The target was a putative 3-methyladenine DNA glycosylase from Pseudobdellovibrionaceae.

Target sequence: MGRVLPMSFYRRRTVQVAQELLGHVLIHELRPGHCVAGRIVETEAYLGNEDPACHSYNNRRTERTEVMYRAGGFSYVYFIYGMYFCFNVVTEKKDKAEAVLIRALEPLEGIDKMKKLRRTQNEKILCAGPGRLCQALGIDRGLNGLPLHQPPLWIEEGIAAPQIVAGERIGIAQPEARSWPLRFCLKDSPYVSRRVWGPA

Starting nanobody, numbered sequentially along its chain: QVQLVEYGGGSVQAGGYLRLSCVASGSTFSIDIMGWYRQAPGKERELVASIFSAGATYYADSVKGRFTISRDNAKNTVYLQMNSLKPEDTAVYYCAAGDGSSISPDYWGQGTQVTVSS

In silico complex, binder last:
């Protein structure tokens, strides 16, 4: 069991948090002593007011996005109509509405439970996508707005100083949002939702 | 605040290689990401490669396997090693940098010409 990431970890620049979350372990305690857990292998940074792909673009503040304006370290879980839940970590200072989307995990603990929840025996696809990982870990709207340094949903230290590759964010409709490559993956992980292809 | 100066552009035959460098000066300790864009005549500027201070790298599909980006944080310098150059790599190459607070570069260099002849 690694050290729990403190709230101060999330209260930093979003791009830095997105990279540094890679290799750490997301844990959901379904009930006392019964956890599902996965290693974070793919993240995306959403940069708030300046970012057309972010829910809080142009300081948009709605019931849905209100949690993004809290100080970093809280979960932001929302449902994409007709599709799936997405799990995000709020970052930065209070009133700076930025977040990191967790896109994929390597399954580590509670794998039989994940297989039941996902109705598949294929471990590579249990958590390989934002909707898939939420289904596998039992993350839904009830886990929105929770502090990520304590049960039932928290992140612990994992791999130190992993090698990271960057790619374009997936599913972005706005052409102007394609400037910096704000999707980050553990290099060579087979559990990513979409490979970031790099020769060396 | 931050000034970027590119070095290493020039002319080379197809199949050749060049190494670009970009030195950042001024208020550089806020810089988290550096990269290279290019603009060919009549085309839009495109991101070629980028590297974050923690080492994460990105490559456009058109250059994967041929170009390598690297960074010396102590010297605030980014490098682009360009191997197996093709005529379609001909462009003005721009160094770009940002502090990670925006989706777009905050700072741009003046550009350096790379010409690859067949």
């Amino acid at each position: 069991m690694g050290r729990v990431l403190p709230m101060s970890f999330y209260r930093r620049r979003t791009v830095q948090v997105a990279q540094e979350l890679l290799g750490h372990v997301l844990i959901h305690e379904l009930r006392p002593g019964h956890c599902v857990a996965g290693r974070i292998v793919e993240t995306e940074a959403y940069l708030g007011n300046e970012d057309p792909a972010c829910h809080s673009y142009n300081n948009r503040r709605t019931e849905r996005t209100e949690v993004m304006y809290r100080a970093g370290g809280f979960s932001y879980v929302y449902f994409i109509y007709g599709m799936y839940f997405c799990f995000n970590v709020v970052t930065e200072k209070k009133d700076k509405a930025e977040a990191v989307l967790i896109r994929a995990l390597e399954p580590l603990e509670g794998i039989d439970k994940m297989k039941k929840l996902r109705r598949t025996q294929n471990e590579k696809i249990l958590c390989a996508g934002p909707g898939r990982l939420c289904q596998a870990l039992g993350i839904d709207r009830g886990l929105n707005g929770l502090p990520l340094h304590q049960p039932p949903l928290w992140i612990e230290e994992g791999i130190a100083a992993p090698q990271i590759v960057a790619g374009e964010r997936i599913g972005i409709a706005q052409p102007e949002a394609r400037s910096w490559p704000l999707r980050f993956c553990l290099k060579d992980s087979p559990y990513v939702s979409r490979r970031v292809w790099g020769p060396a | 605040q931050v000034q970027l100066v590119e070095y290493g552009g020039g002319s080379v035959q197809a199949g050749g290689y060049l190494r670009l460098s970009c030195v950042a000066s001024g208020s550089t300790f806020s810089i988290d990401i550096m990269g290279w864009y290019r603009q060919a005549p009549g085309k839009e500027r495109e991101l070629v490669a980028s590297i974050f201070s923690a080492g994460a790298t990105y490559y456009a599909d058109s250059v994967k396997g041929r170009f390598t980006i690297s960074r010396d944080n102590a010297k605030n310098t980014v490098y682009l090693q360009m191997n197996s150059l093709k005529p379609e790599d001909t462009a003005v190459y721009y160094c770009a940098a940002g502090d990670g607070s925006s989706i777009s570069p905050d700072y741009w260099g003046q550009g350096t010409q790379v010409t690859v002849s067949s």

All structures and outcomes here were computed rather than measured, so every statement about binding is a prediction.

The first design made the swaps A96G and G100N in CDR3. Ala96 had only grazed target Trp180, and Gly100 had lain lightly against target Arg13, Val15 and Leu47. Predicted affinity decreased sharply, and no reliable binding pose emerged. The loop may have needed glycine's small size or backbone freedom at 100, though losing the methyl at 96 could also have mattered.

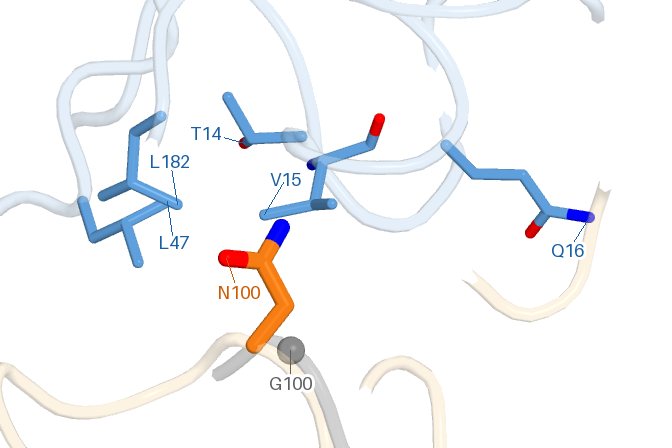
G100N laid onto the earlier pose near target Val15, Gln16 and Leu47, with the old side chain gray, the new one orange and the target's residues blue. The close-ups each come from a single predicted structure, whose polar contacts are dashed; the discussion ignores those that don't recur across predictions.

Next came I33V in CDR1 and S53I in CDR2. Ile33 had packed against target Trp180, while Ser53 had no lasting contact. This design came out far behind the start in the prediction, again without a dependable pose. Valine may have offered the tryptophan too little surface, or the branched isoleucine may have disturbed CDR2.

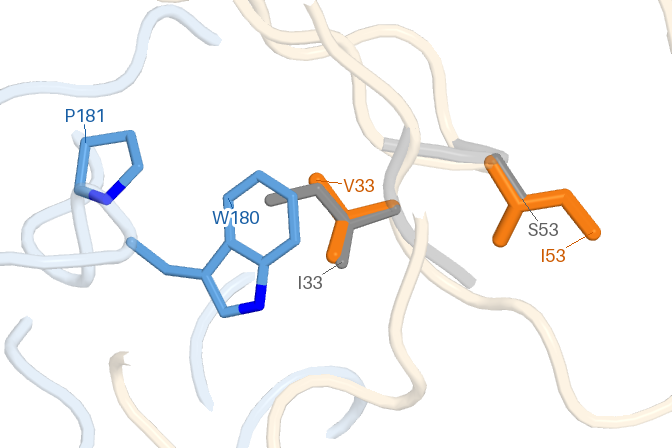
I33V and S53I overlaid on the earlier pose, beside target Trp180 and Pro181.

Y59W and S104R changed a CDR2 tyrosine that had no steady partner and a CDR3 serine whose backbone hydrogen-bonded to target Trp180. Predicted affinity increased greatly, making this the running best. Trp59 packed against target Pro199, while Arg104 only brushed target Pro175, Glu176, Ser179 and Trp180. An indole against a proline ring and a positive charge near a glutamate were both plausible gains, but their shares could not be separated.

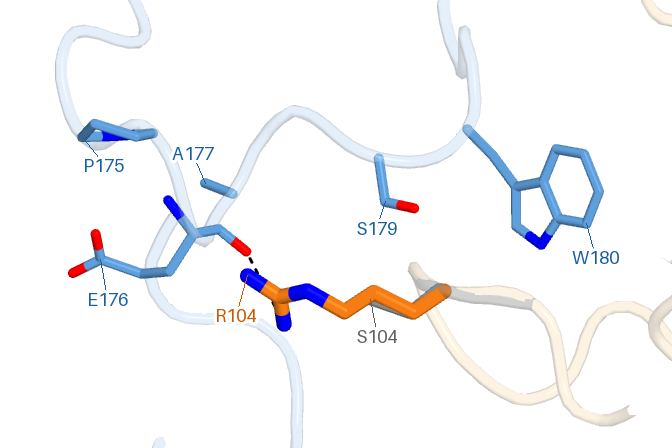
S104R with target Pro175, Glu176, Ser179 and Trp180.

On that background, Y58R was paired with S101G. Tyr58 in CDR2 had lain across target Ala166, Gly167 and Pro181, and Ser101 in CDR3 had just reached target Leu47. The prediction put the pair well behind the running best. Arg58 formed a salt bridge with target Glu168 and a hydrogen bond to the backbone of target Ser179, while Gly101 made only glancing contacts. However, the pose shifted, pulling the binder's Ile33 and Tyr37 off target Trp180 and its Leu47 off target Pro181. The new polar bonds apparently did not pay for the lost packing.

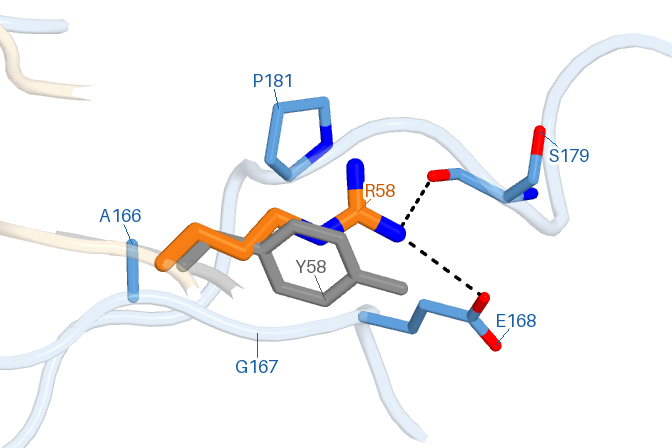
Y58R among target Ala166, Gly167, Glu168, Ser179 and Pro181.

I103T and R104T altered neighbors in CDR3. Ile103 had packed against target Leu47, Asp51 and Leu182 and shared a backbone hydrogen bond with target Trp180, whose surroundings Arg104 had touched lightly. Predicted affinity fell a long way. Both threonines bonded to target Trp180 through their backbones, and Thr103 also bonded to the backbone of target Glu176, but it no longer packed on either leucine. That hydrophobic patch probably suited isoleucine better.

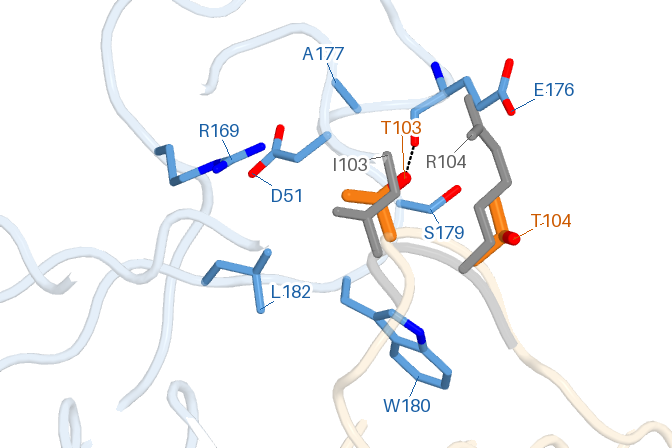
I103T and R104T with target Asp51, Glu176, Ala177, Trp180 and Leu182.

Another design combined W59Y with R104T, replacing the tryptophan on target Pro199 and the arginine near target Glu176. It came out far behind in the prediction. Tyr59 found no steady partner, and Thr104 merely skimmed target Arg178, Ser179 and Trp180. In this setting, the pair seemed to give up what Trp59 and Arg104 had brought.

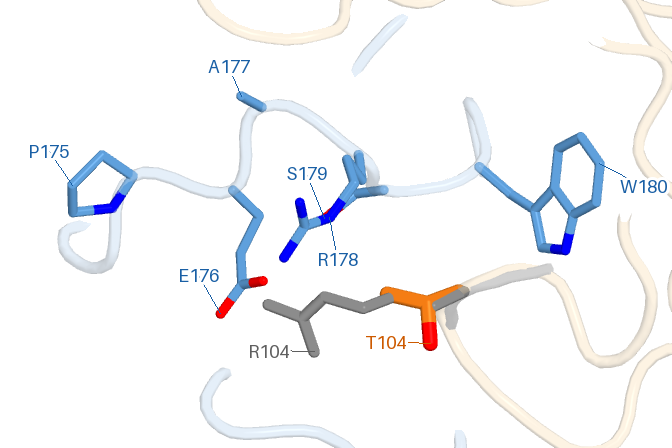
R104T beside target Glu176, Arg178, Ser179 and Trp180.

D32H in CDR1 came with A97E in CDR3. Asp32 had sat at the fringe of target Arg13, Val15 and Gln16, and Ala97 at the fringe of target Trp180. There was a large decrease in predicted affinity, and the model found no convincing pose. A long, charged glutamate may have fitted poorly near the indole, although the histidine could not be cleared of blame.

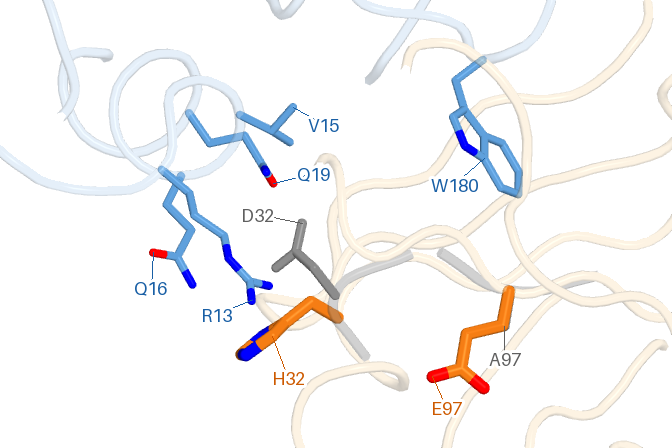
D32H and A97E placed on the earlier pose, with target Arg13, Val15, Gln16 and Trp180.

F29S and D32Q both lay in CDR1, where Phe29 had no stable contact and Asp32 made those same light ones. This design came out ahead in the prediction and became the running best. Ser29 stayed clear of the target, and Gln32 touched it much as the aspartate had. In CDR2, the backbone of Ala56 gained a hydrogen bond to target Gln19, while Phe52 lost its packing on target Val15. The mutated residues' own contacts did not explain the gain.

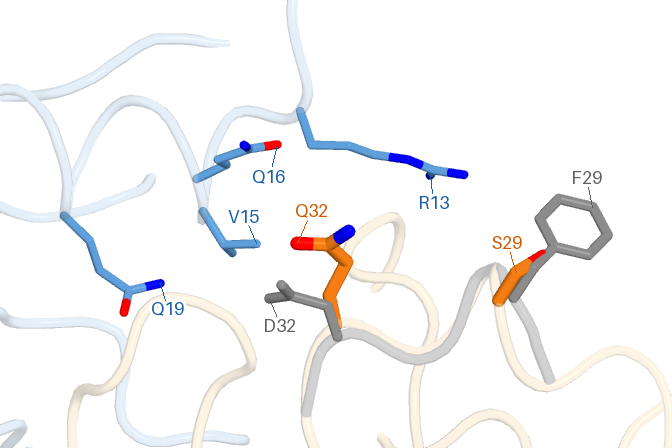
D32Q and F29S, shown with target Arg13, Val15, Gln16 and Gln19.

With those swaps carried forward, I33M and Y58W replaced the isoleucine on target Trp180 and the tyrosine on target Ala166, Gly167 and Pro181. Predicted affinity decreased markedly. Trp58 kept the tyrosine's partners, but Met33 made no steady contact. Although CDR2 gained contacts, the binder's Tyr37 lost target Arg178 and its Arg104 stopped packing on target Glu176. Flexible methionine may have been a poor support for the target's tryptophan, or the larger ring at 58 may have nudged the binder aside.

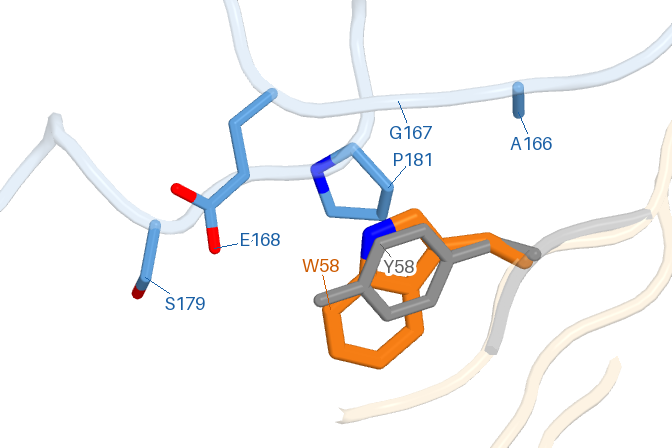
Y58W against target Ala166, Gly167 and Pro181.

I33P and G98M both bordered target Trp180, which Ile33 had packed against and Gly98 in CDR3 had scarcely reached. The design landed far behind in the prediction. Both new side chains packed on the tryptophan, yet the binder lost its Tyr37 packing on target Arg178, its Phe52 packing on target Pro181 and its Ala56 bond to target Gln19. Extra bulk or a stiffer backbone may have unsettled the surrounding fit.

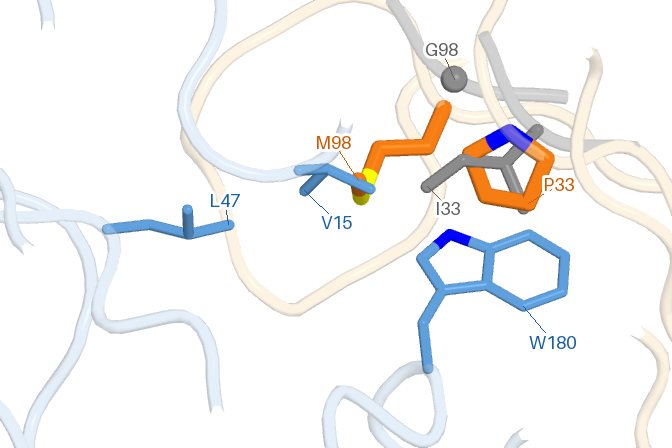
G98M and I33P near target Val15, Leu47 and Trp180.

G98D changed the same glycine beside target Trp180, and S102N replaced a CDR3 serine that hydrogen-bonded to target Glu50. Predicted affinity dropped steeply. Asp98 had no lasting contact, and Asn102 rested on the glutamate without the bond. The binder's Ile103 gained packing on target Trp180, but its Ile33 lost it, and its Tyr37 let go of target Arg178. Taken with the methionine result, this hinted that position 98 had little tolerance for a side chain.

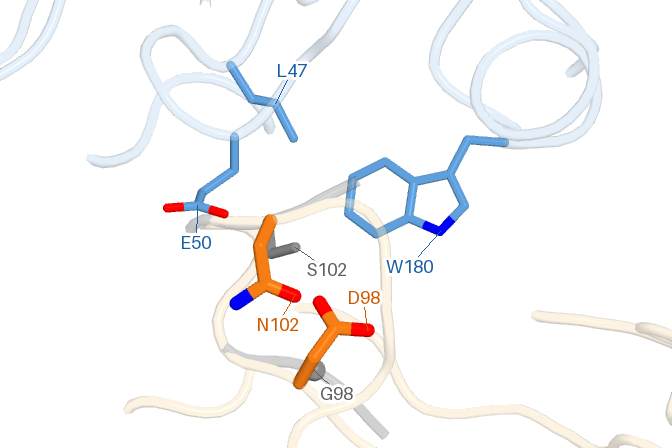
S102N and G98D with target Leu47, Glu50 and Trp180.

S101Y and S102A removed adjacent serines, the first lightly touching target Arg13, Leu47 and Lys96 and the second bonded to target Glu50. The prediction placed this design far behind, with no trustworthy pose. Tyrosine may have crowded the loop, and alanine had no hydroxyl to offer the glutamate.

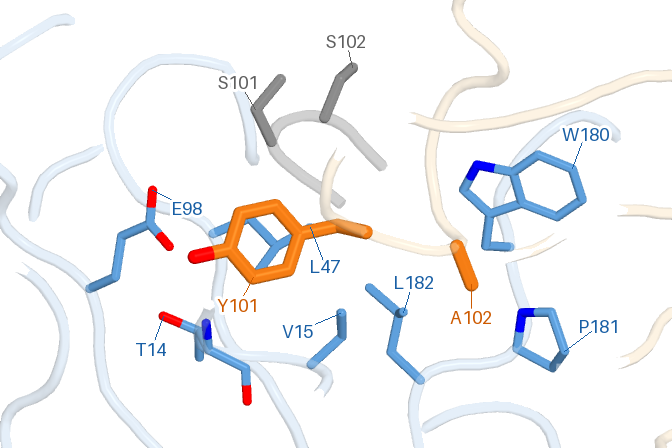
S101Y and S102A superimposed on the earlier pose, near target Val15, Leu47, Trp180 and Leu182.

In CDR2, S50V was joined by A56T. Ser50 had packed on target Trp180, while Ala56 had packed on target Gln19, Ile164 and Phe184 and bonded to the glutamine through its backbone. Predicted affinity was essentially unchanged, and the running best stayed. Val50 touched target Trp180 and Pro181. Thr56 also hydrogen-bonded to target Gln19 and extended its packing to target Val165 and Ala166. These modest enlargements seemed to be tolerated, though the added contacts brought no net gain.

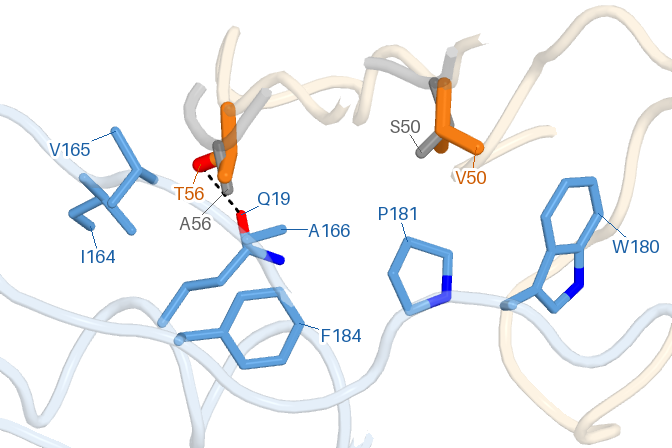
A56T and S50V with target Gln19, Ile164, Ala166, Trp180, Pro181 and Phe184.

Y58F took the hydroxyl off the ring covering target Ala166, Gly167 and Pro181, while P105M replaced a CDR3 proline packed on target Trp180. A large loss of predicted affinity followed. Phe58 preserved the packing, but Met105 made no steady contact, and the binder again lost Ile33 against target Trp180 and Tyr37 against target Arg178. The proline seemed the likelier cause, since its rigid ring could both shape the loop and meet the indole.

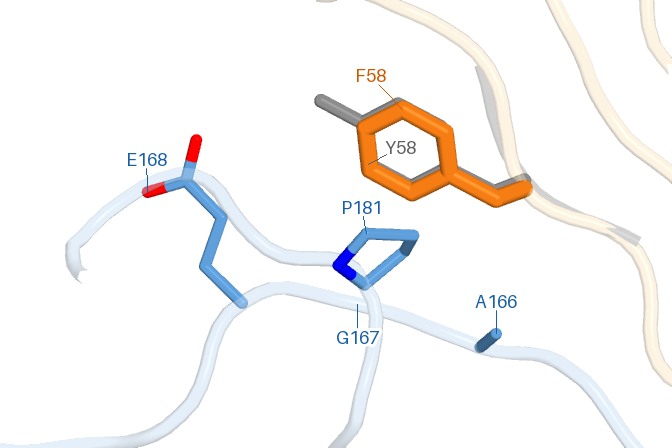
Y58F over target Ala166, Gly167, Glu168 and Pro181.

F52R, S102V and R104D were then made together. In the running best, Phe52 packed on target Gln19, Pro181 and Phe184, Ser102 bonded to target Glu50, and Arg104 formed a salt bridge with target Glu176. The design came out far behind in the prediction and had no credible pose. Arginine brought charge to a largely nonpolar patch, valine lacked the hydroxyl, and aspartate would have faced a like charge, so any of them could have contributed.

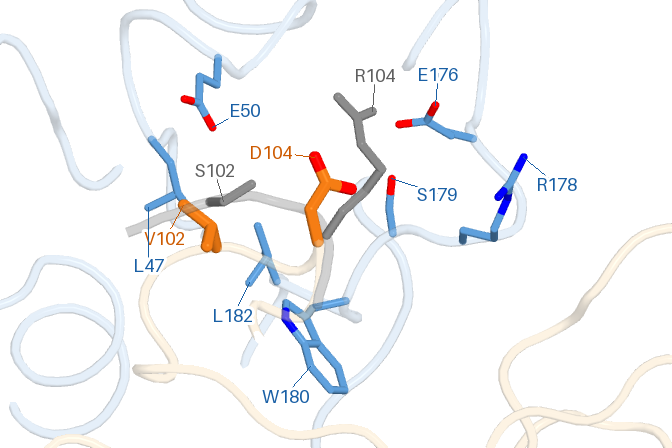
R104D and S102V laid onto the earlier pose, with target Glu50, Glu176, Arg178 and Trp180.

A97R and D99S followed in CDR3. Ala97 had grazed target Trp180, and Asp99 had held target Arg13 by a salt bridge and a backbone hydrogen bond. Predicted affinity decreased greatly. Neither new residue kept a steady contact, and the pose shifted, taking the binder's Ile33 off target Trp180 and its Tyr37 off target Arg178. As with glutamate earlier, a long charged side chain at 97 may have been hard to accommodate.

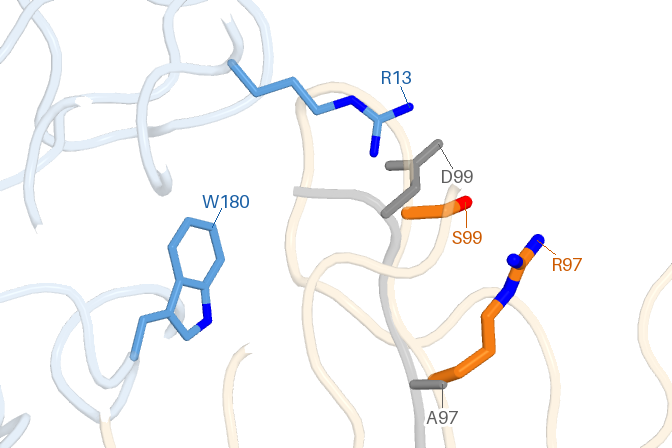
D99S and A97R beside target Arg13 and Trp180.

W59Y, D99G and R104T replaced the tryptophan now packed on target Trp197 and Pro199 and the residues salt-bridged to target Arg13 and Glu176. This design came out ahead in the prediction and became the running best. Tyr59 kept the tryptophan's partners, Gly99 retained the backbone bond to target Arg13, and the backbone of Thr104 bonded to target Trp180. The binder's Gln32 gained packing on target Val15 and its Phe52 on target Leu182, while Ser102 lost its bond to target Glu50. Evidently neither salt bridge was indispensable. W59Y and R104T had fared badly before, so glycine may have let CDR3 settle differently, but the CDR1 swaps had also been added since then.

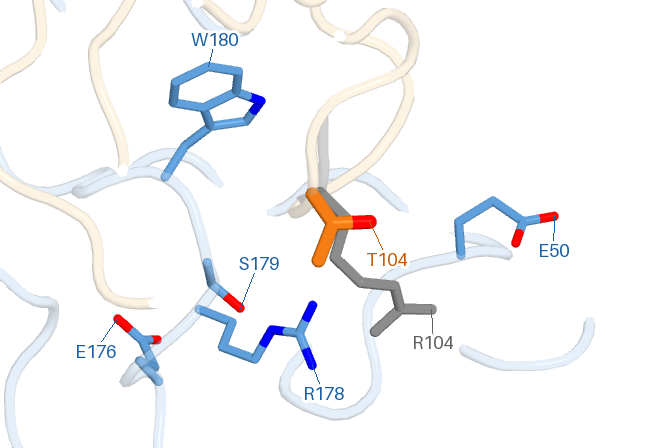
R104T with target Glu176, Arg178, Ser179 and Trp180.

This was the best design overall. It differed from the start by F29S, D32Q, D99G and S104T, came out far ahead of it in the prediction and had a confidently modeled interface.

Final sequence: QVQLVEYGGGSVQAGGYLRLSCVASGSTSSIQIMGWYRQAPGKERELVASIFSAGATYYADSVKGRFTISRDNAKNTVYLQMNSLKPEDTAVYYCAAGGGSSITPDYWGQGTQVTVSS

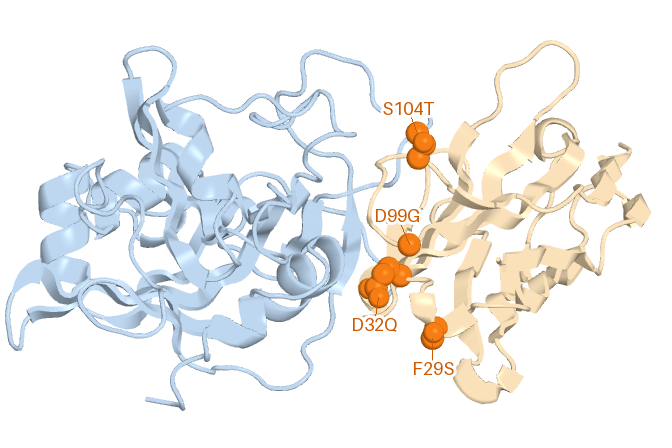
The whole final complex, with the target pale blue, the binder pale orange and the side chains that differ from the start as orange spheres.

Although the swaps were never tested singly, the predictions favored a binder that enclosed target Trp180 with Ile33, Tyr37, a small residue at 50 and Pro105, backed by main-chain bonds from 103 and 104. They favored hydrophobic Ile103 against target Leu47 and Leu182, and Tyr37 also holding target Arg178. In CDR2, the preferred arrangement had Phe52 and Tyr58 around target Pro181 and Ala166, a small residue at 56 by target Gln19 and Phe184, a backbone bond from Thr57 to target Ala166, and an aromatic ring at 59 on target Trp197 and Pro199. Near target Arg13 and Val15, the best design used neutral Gln32 and Gly99. The changes to avoid, going by the predictions, were long charged residues at 97, side chains at 98, bulk at 100 or 101, and new polar contacts bought at the cost of packing around target Trp180.